Biochemist: A tryptophan on a loop near the N terminus marks this site on a putative plasmid replication protein from Mycoplasma.

The target sequence is: MSWQTSKQKEWCVISYPGESEHLDWKERLSKLPFIVKVATIIHDKDLDKNGNLKKLHRHSILCFEKDVDYTTAKTIIKQIFNIELIQPVYSIKKYYQYFTHSNQPNKFQYNSSKIEHLNGFNITEYR

The starting minibinder, 82 residues long, is: MKSLDELLTEEQKKEVSEEISKEFGIPEEYVKGLITSVPVPAFLDELSEEEQKKFKKKVAADSDEIFAAFFKKVDELLAKNS

Predicted complex (target, then binder):
């Protein structure tokens, strides 16, 4: 079996609500001809190293129904969030922990109730 | 399916991180973060404002090439492990 780390179901993106993020990104997601499961959270209370409020941003994990390559993931995610820079996610569980900063004790701790789960995203499917 | 962090040895993670960092002039921590599923803001907070601006400009310009090289190198190392 040959490896293809450039093809997988799980990808992530950081987008900027009220700036470049499409206002209708949820509608764009819902109108795709296939299902993409999404977990997402807005970070609106992060501080930089000087103690100043960081620009509001959204973390999103996207899980496609089938493995997709980087170019395909990038195209679809740009259509939804208007962002070209994406990352593959090799540990959904570890990336998801950053949503609340549970693994970042010196940062603001977001309540897990702030995480939105769309199209049937379920973290327990990722052990 | 095991995560990439589990499939590569520490030496292999270092090799990928150093090689891609040197080739593209980007921080090793960013490349290691791709392997270990660390979001970009977690490492950017440790950089100065000037360093963050420089990094964002570099990645915006070269992201397709960076990821092509990253995927190729990781695939090569995984093939050696099997």
């Amino acid at each position: 079996m040959s490896w293809q780390t450039s093809k997988q179901k799980e990808w992530c993106v950081i987008s900027y609500p009220g700036e470049s993020e499409h206002l209708d990104w949820k509608e764009r997601l819902s109108k795709l001809p296939f299902i993409v499961k999404v977990a997402t959270i807005i970070h609106d209370k992060d501080l930089d190293k000087n103690g100043n409020l960081k620009k509001l941003h959204r973390h999103s994990i996207l899980c496609f129904e089938k493995d997709v390559d980087y170019t395909t993931a990038k195209t679809i995610i740009k259509q939804i969030f208007n962002i070209e820079l994406i990352q593959p996610v090799y540990s959904i569980k570890k990336y998801y922990q950053y949503f609340t900063h549970s693994n970042q004790p010196n940062k603001f701790q977001y309540n897990s109730s702030k995480i939105e789960h769309l199209n049937g995203f379920n973290i327990t499917e990722y052990r | 399916m095991k995560s990439l962090d589990e499939l590569l040895t520490e030496e292999q993670k270092k090799e990928v991180s150093e090689e891609i960092s040197k080739e593209f002039g980007i921080p090793e921590e960013y490349v290691k973060g791709l392997i270990t599923s660390v979001p970009v803001p977690a490492f950017l907070d440790e950089l100065s404002e000037e360093e963050q601006k420089k990094f964002k400009k570099k990645v915006a310009a070269d992201s397709d090439e960076i990821f092509a090289a990253f995927f190729k190198k990781v695939d090569e190392l995984l093939a050696k492990n099997s």

Structural biologist: Every structure and binding effect here is computed, not measured. Each design modifies the template, the best binder so far, and its changes carry forward only if it becomes the new template.

Biochemist: In binder helix 2, Ile35 just grazes target Tyr90. What does I35V do?

Structural biologist: Predicted binding is sharply reduced. Val35 has no lasting contact, and binder Phe70 and Phe71 lose target Tyr90 and Trp11, respectively. The missing methyl group may support the binder's own packing.

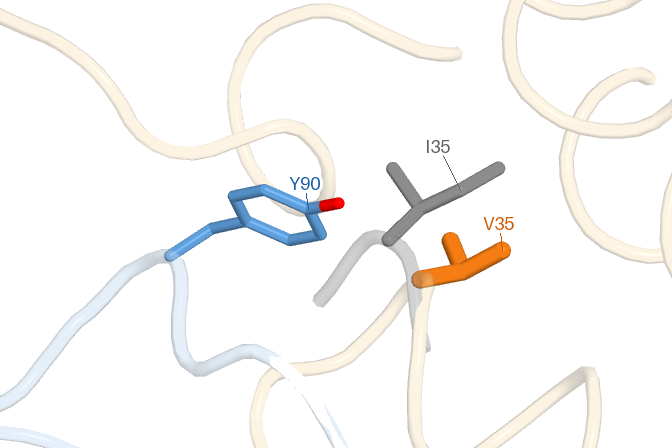
I35V beside target Tyr90, with the old side chain gray, the new one orange and target residues blue. In every panel, a dashed line is a polar contact in that particular model; the discussion ignores those that don't recur across predictions.

Biochemist: And L4F, at a loop leucine resting against target Tyr90?

Structural biologist: It underperforms badly in silico, and the binder cannot be placed reliably. Perhaps the ring is too bulky here.

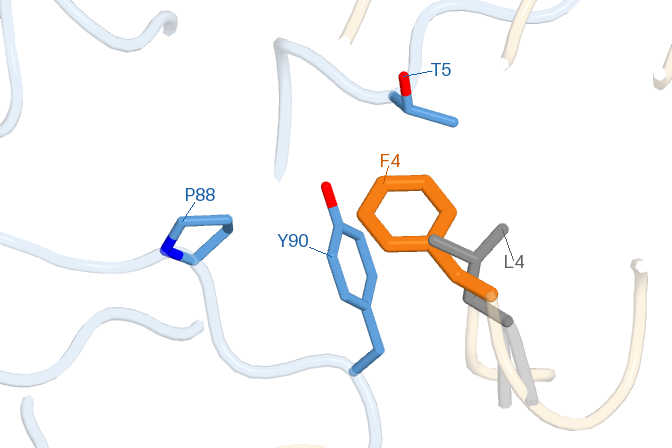
L4F laid onto the template's pose, with target Thr5, Pro88 and Tyr90.

Biochemist: Take S37D/L47M/D64S. Binder Ser37 hydrogen-bonds to the target backbone at Tyr90 and Ser91, Leu47 brushes target Lys49, and Asp64 forms a salt bridge with target Lys74.

Structural biologist: The modelled interface deteriorates greatly. Asp37 keeps the hydrogen bonds and Met47 stays peripheral, but Ser64 loses the bridge. That loss may contribute, though the three effects are entangled.

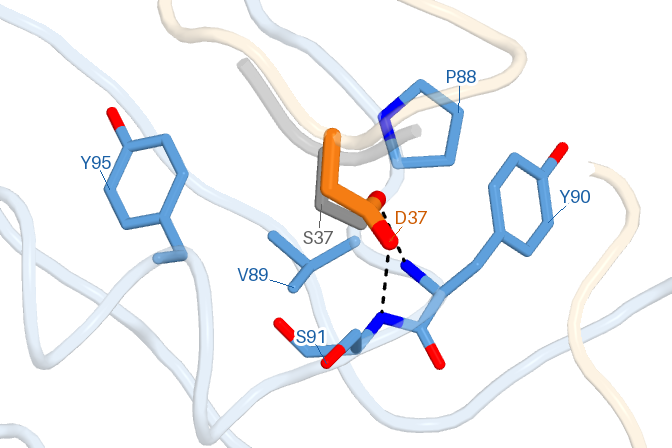
S37D beside target Tyr90 and Ser91.

Biochemist: What about F70R in helix 4, where the phenylalanine lies against target Tyr90?

Structural biologist: It is computed to be highly unfavorable. No dependable binding arrangement emerges, possibly because a charge disrupts nonpolar packing.

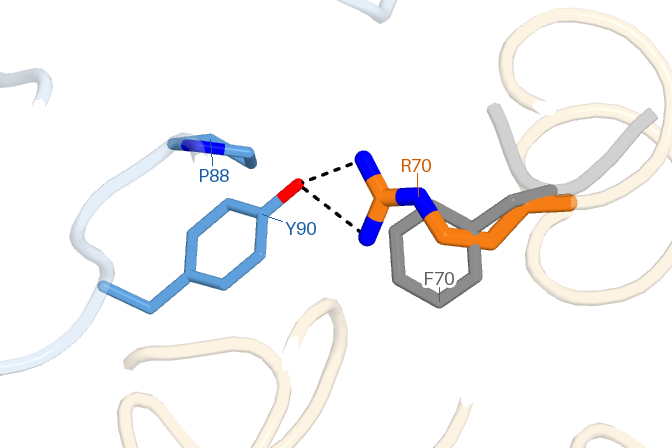
F70R with target Pro88 and Tyr90.

Biochemist: How does P41I/F67M/L78M fare? Pro41 in binder helix 3 touches target Ile14 and His59. In helix 4, Phe67 meets target Tyr70 and Pro88, and Leu78 meets target Trp3.

Structural biologist: It outperforms the template in silico and replaces it. Ile41 contacts target Ile14 and His57, both methionines retain the earlier packing partners, and binder Val40 gains target Leu85. Flexible methionines may fit more easily, but no single change can take the credit.

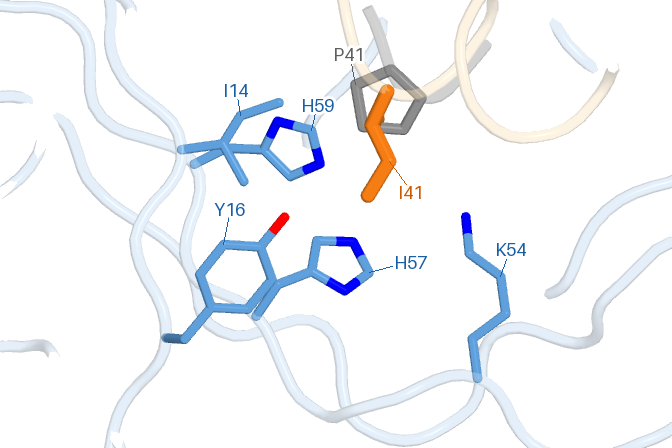
P41I near target Ile14, His57 and His59.

Biochemist: What happens with I41E, replacing that isoleucine against target Ile14 and His57?

Structural biologist: Predicted binding is improved, and this becomes the template. Glu41 lies against target Ile14 and His59 and forms a salt bridge with Lys54, despite the target's nearby Asp46. A flexible stem with a polar tip probably suits this partly nonpolar, partly charged patch.

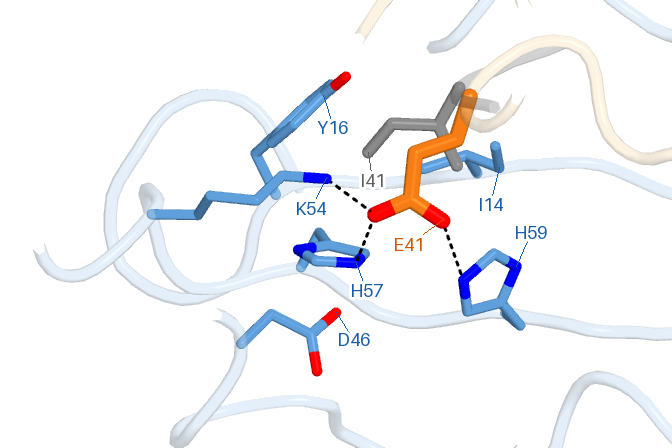
I41E among target Ile14, Asp46, Lys54 and His59.

Biochemist: Consider V40Q/E41Q/D45Q, all in helix 3. Val40 touches target Leu85 and Gln87, Glu41 pairs with target Lys54, and Asp45 with target Lys54 and Lys107.

Structural biologist: The modelled interface deteriorates. The glutamines still pack and form hydrogen bonds, but the salt bridges vanish, as do binder Ser63's hydrogen bonds to target Tyr70 and Lys74. Neutralizing both acids may be costly, although Gln40 could also be responsible.

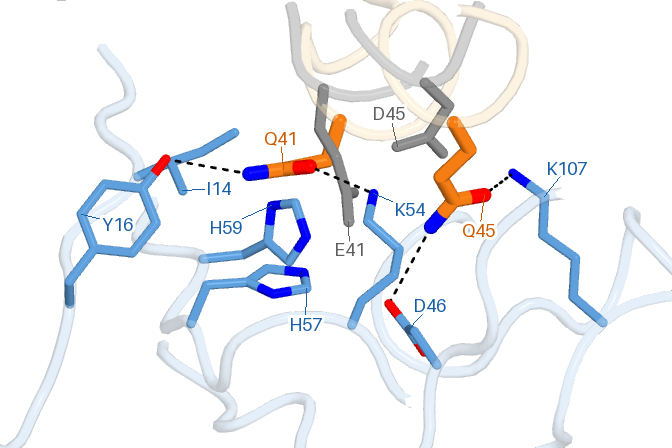
E41Q/D45Q with target Tyr16, Lys54 and Lys107.

Biochemist: And I35P/E41K/A60R? Ile35 and Ala60 only skim target Tyr90 and Glu84, respectively, while Glu41 has its bridge to target Lys54.

Structural biologist: This design underperforms by a wide margin in silico. Its position on the target is too uncertain to read contacts. Proline could distort helix 2, but its effect isn't isolated.

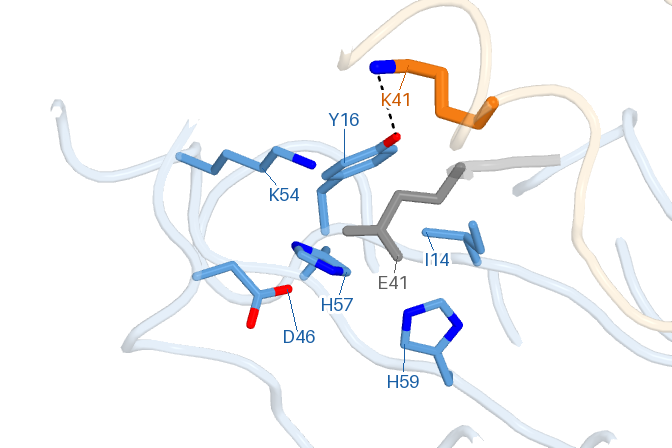
E41K with target Ile14, Asp46 and Lys54.

Biochemist: Binder Leu7, in a loop, leans on target Trp3. What comes of L7M?

Structural biologist: Predicted binding is essentially unchanged, so the template keeps leucine. Met7 touches the same ring, presumably offering a similar nonpolar surface.

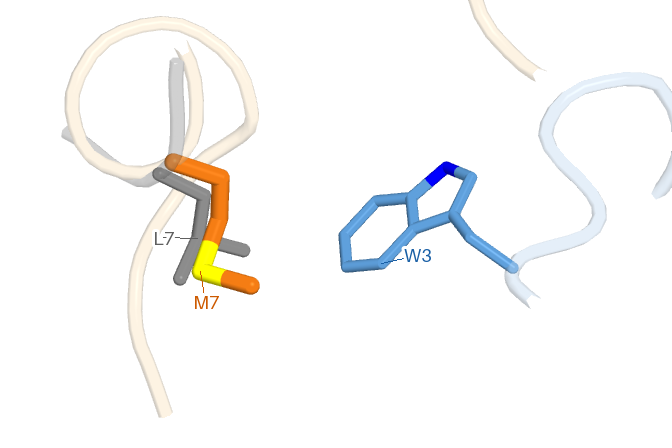
L7M beside target Trp3.

Biochemist: What of L4F/L7M/F71L? Both leucines now touch target Trp3, Leu4 also meets target Tyr90, and Phe71 in helix 4 covers target Thr5, Ser6 and Tyr70.

Structural biologist: The combination is computed to be unfavorable. Phe4 and Leu71 contact target Tyr90, while neither Phe4 nor Met7 holds target Trp3. Given its earlier result alone, L4F is a plausible cause.

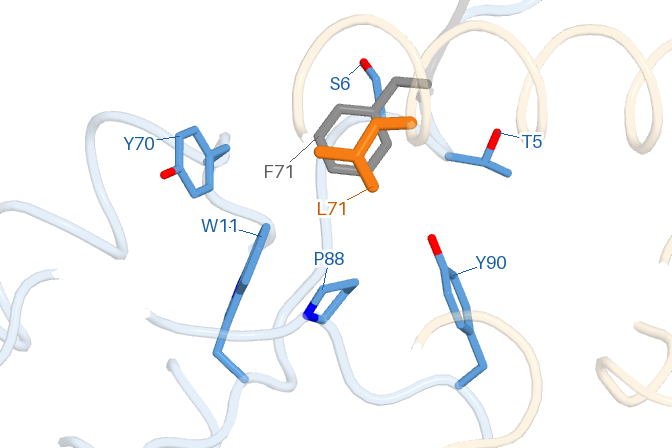
F71L with target Thr5, Ser6, Tyr70 and Tyr90.

Biochemist: How about D64G, at the helix 4 aspartate paired with target Lys74?

Structural biologist: Predicted binding is reduced. Gly64 merely grazes target Tyr70, the bridge is gone, and binder Asp75 loses a hydrogen bond to target Thr5. Glycine removes a polar contact and may also loosen the helix.

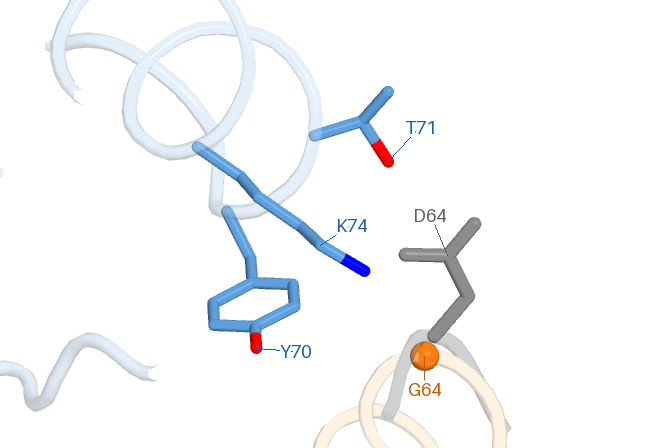
D64G near target Tyr70, Thr71 and Lys74.

Biochemist: Leu34 in binder helix 2 sits against target Gln87. What does L34F give?

Structural biologist: It underperforms in silico. Phe34 touches the same glutamine, so the contacts don't explain the decline.

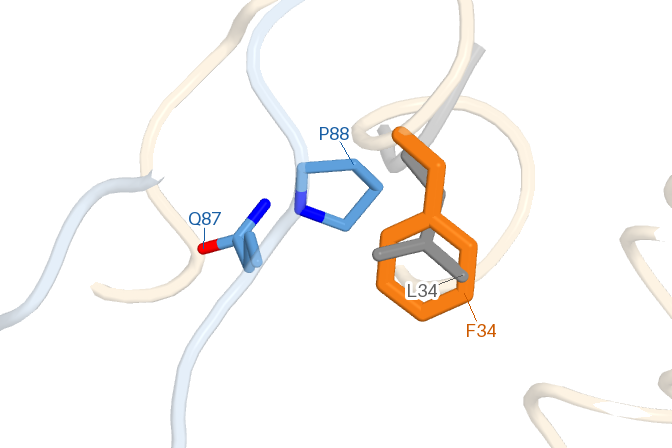
L34F with target Gln87 and Pro88.

Biochemist: Back at the aspartate that pairs with target Lys74, what about D64E?

Structural biologist: It is computed to be about neutral, and Asp64 stays. Glu64 trades the bridge for packing against target Tyr70 and Thr71 and a hydrogen bond to that threonine. Other contacts can apparently substitute for the ion pair.

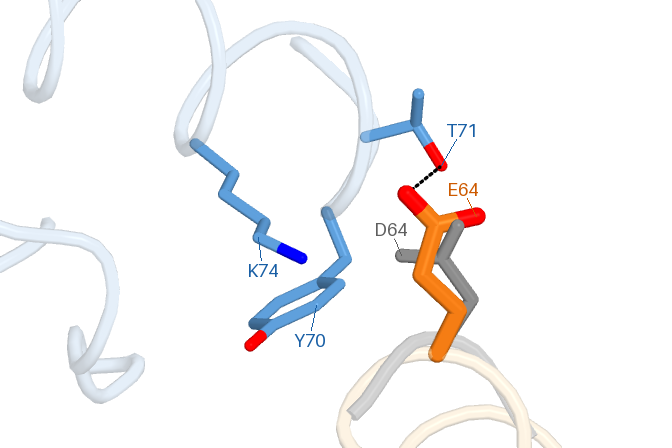
D64E beside target Tyr70, Thr71 and Lys74.

Biochemist: And F71A, at the ring covering target Thr5, Ser6 and Tyr70?

Structural biologist: Predicted binding hardly moves, and the template stands. Ala71 still reaches target Thr5 and Ser6, while binder Asp64 gains a hydrogen bond to target Thr71. The ring seems dispensable.

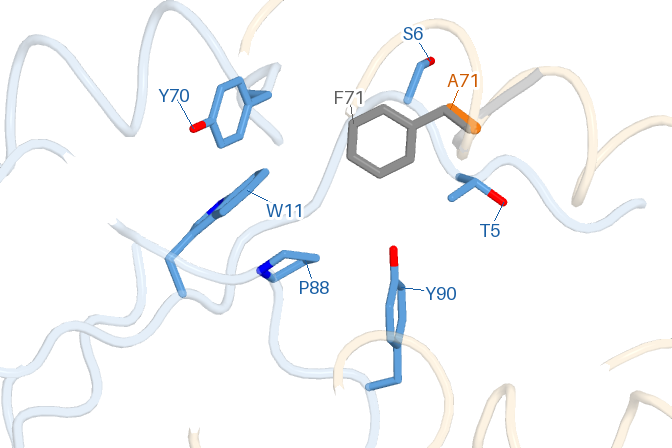
F71A with target Thr5, Ser6 and Tyr70.

Biochemist: What does S37D do alone? This loop serine bonds to the target backbone at Tyr90 and Ser91 and touches target Lys94.

Structural biologist: The modelled interface improves, and Asp37 joins the template. It keeps both hydrogen bonds and adds packing against target Tyr90, while binder Tyr30 gains target Leu85. A carboxylate may accept backbone hydrogen bonds better than a hydroxyl. That suggests the earlier S37D/L47M/D64S design suffered from its other changes, although its template differed.

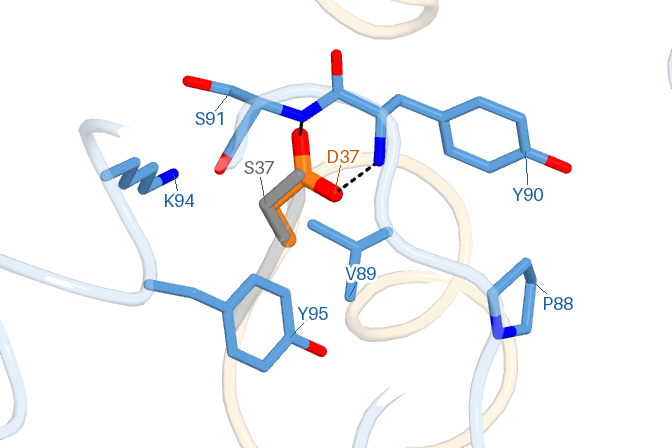
S37D with target Tyr90, Ser91 and Lys94.

Biochemist: And E41K alone? On the target, binder Glu41 now touches Ile14, His57 and His59, pairs with Lys54 and hydrogen-bonds to Tyr98, with Asp46 close by.

Structural biologist: Predicted binding is about the same, so Glu41 remains. Lys41 loses both polar links but keeps the packing and avoids repelling target Asp46. The long stem probably matters more than the sign of the charge.

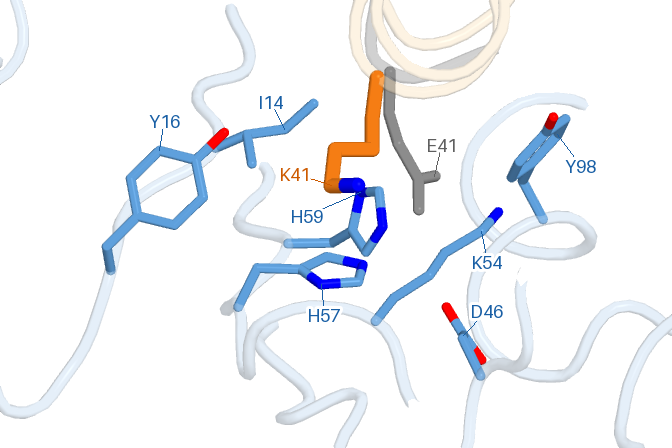
E41K among target Ile14, Asp46, Lys54, His57, His59 and Tyr98.

Biochemist: Take L4N/Y30F/F55Q. Leu4 spans target Trp3 and Tyr90, Tyr30 in helix 2 rests on target Leu85, and Phe55 in helix 4 brushes that same leucine.

Structural biologist: The modelled interface deteriorates severely. Phe30 keeps its partner, but Asn4 loses target Trp3, Gln55 has no persistent contact, and binder Glu41 loses its bridge. Making two nonpolar residues polar may weaken both interface and fold.

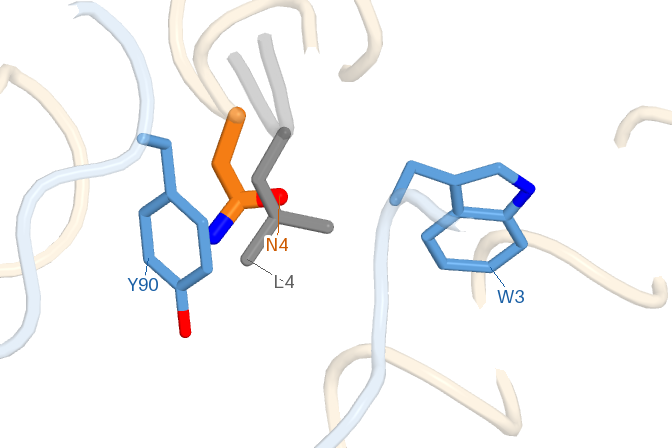
L4N with target Trp3 and Tyr90.

Biochemist: What about L4Q, at that same leucine against target Trp3 and Tyr90?

Structural biologist: It is computed to be unfavorable. Gln4 retains only the tyrosine, and binder Tyr30 and Val59 both lose target Leu85. Leucine seems to have the shape and nonpolar surface to reach both rings.

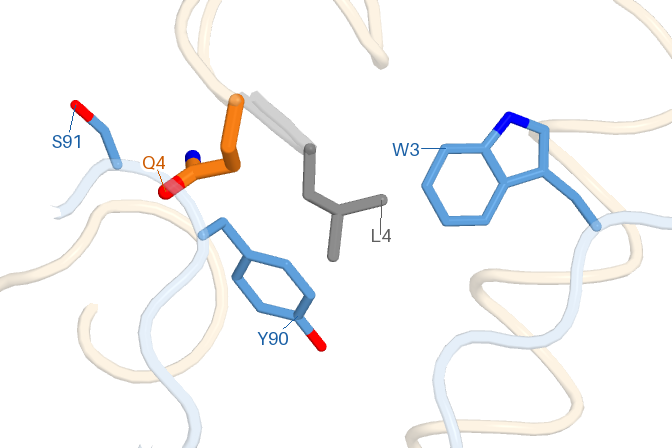
L4Q beside target Trp3, Tyr90 and Ser91.

Biochemist: Which design comes out best overall?

Structural biologist: The one carrying S37D/P41E/F67M/L78M, which far outperforms the start in silico and has a confidently predicted interface.

Its sequence is: MKSLDELLTEEQKKEVSEEISKEFGIPEEYVKGLITDVPVEAFLDELSEEEQKKFKKKVAADSDEIMAAFFKKVDELMAKNS

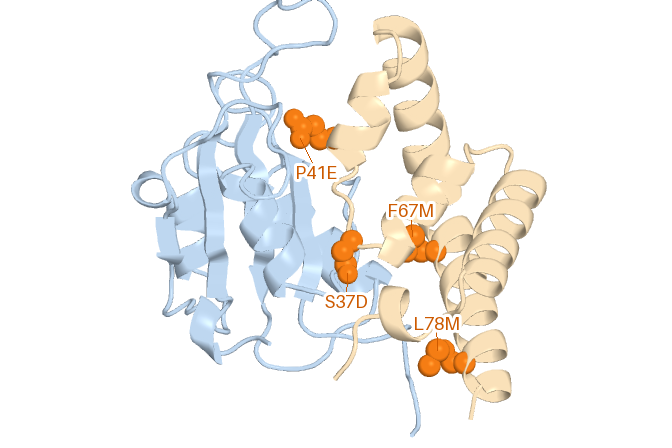
The final complex, with the target pale blue, the binder pale orange and side chains that differ from the start as orange spheres.

Biochemist: So what does this target want from a binder?

Structural biologist: The predictions favor leucine at binder position 4, against target Trp3 and Tyr90, and aspartate at 37, facing the target backbone at Tyr90 and Ser91. At 41 they favor a long side chain of either charge across target Ile14, His57 and His59, and at 64 an acid near target Thr71 and Lys74. Methionines at 67 and 78 fit target Tyr70, Pro88 and Trp3, though they are supported only as part of a group. Position 7 tolerates methionine, and 71 alanine.

They argue against phenylalanine or an amide at 4, phenylalanine at 34, arginine at 70, glycine at 64, and glutamines at 40, 41 and 45 together. They also favor keeping binder Ile35, even though it scarcely reaches the target.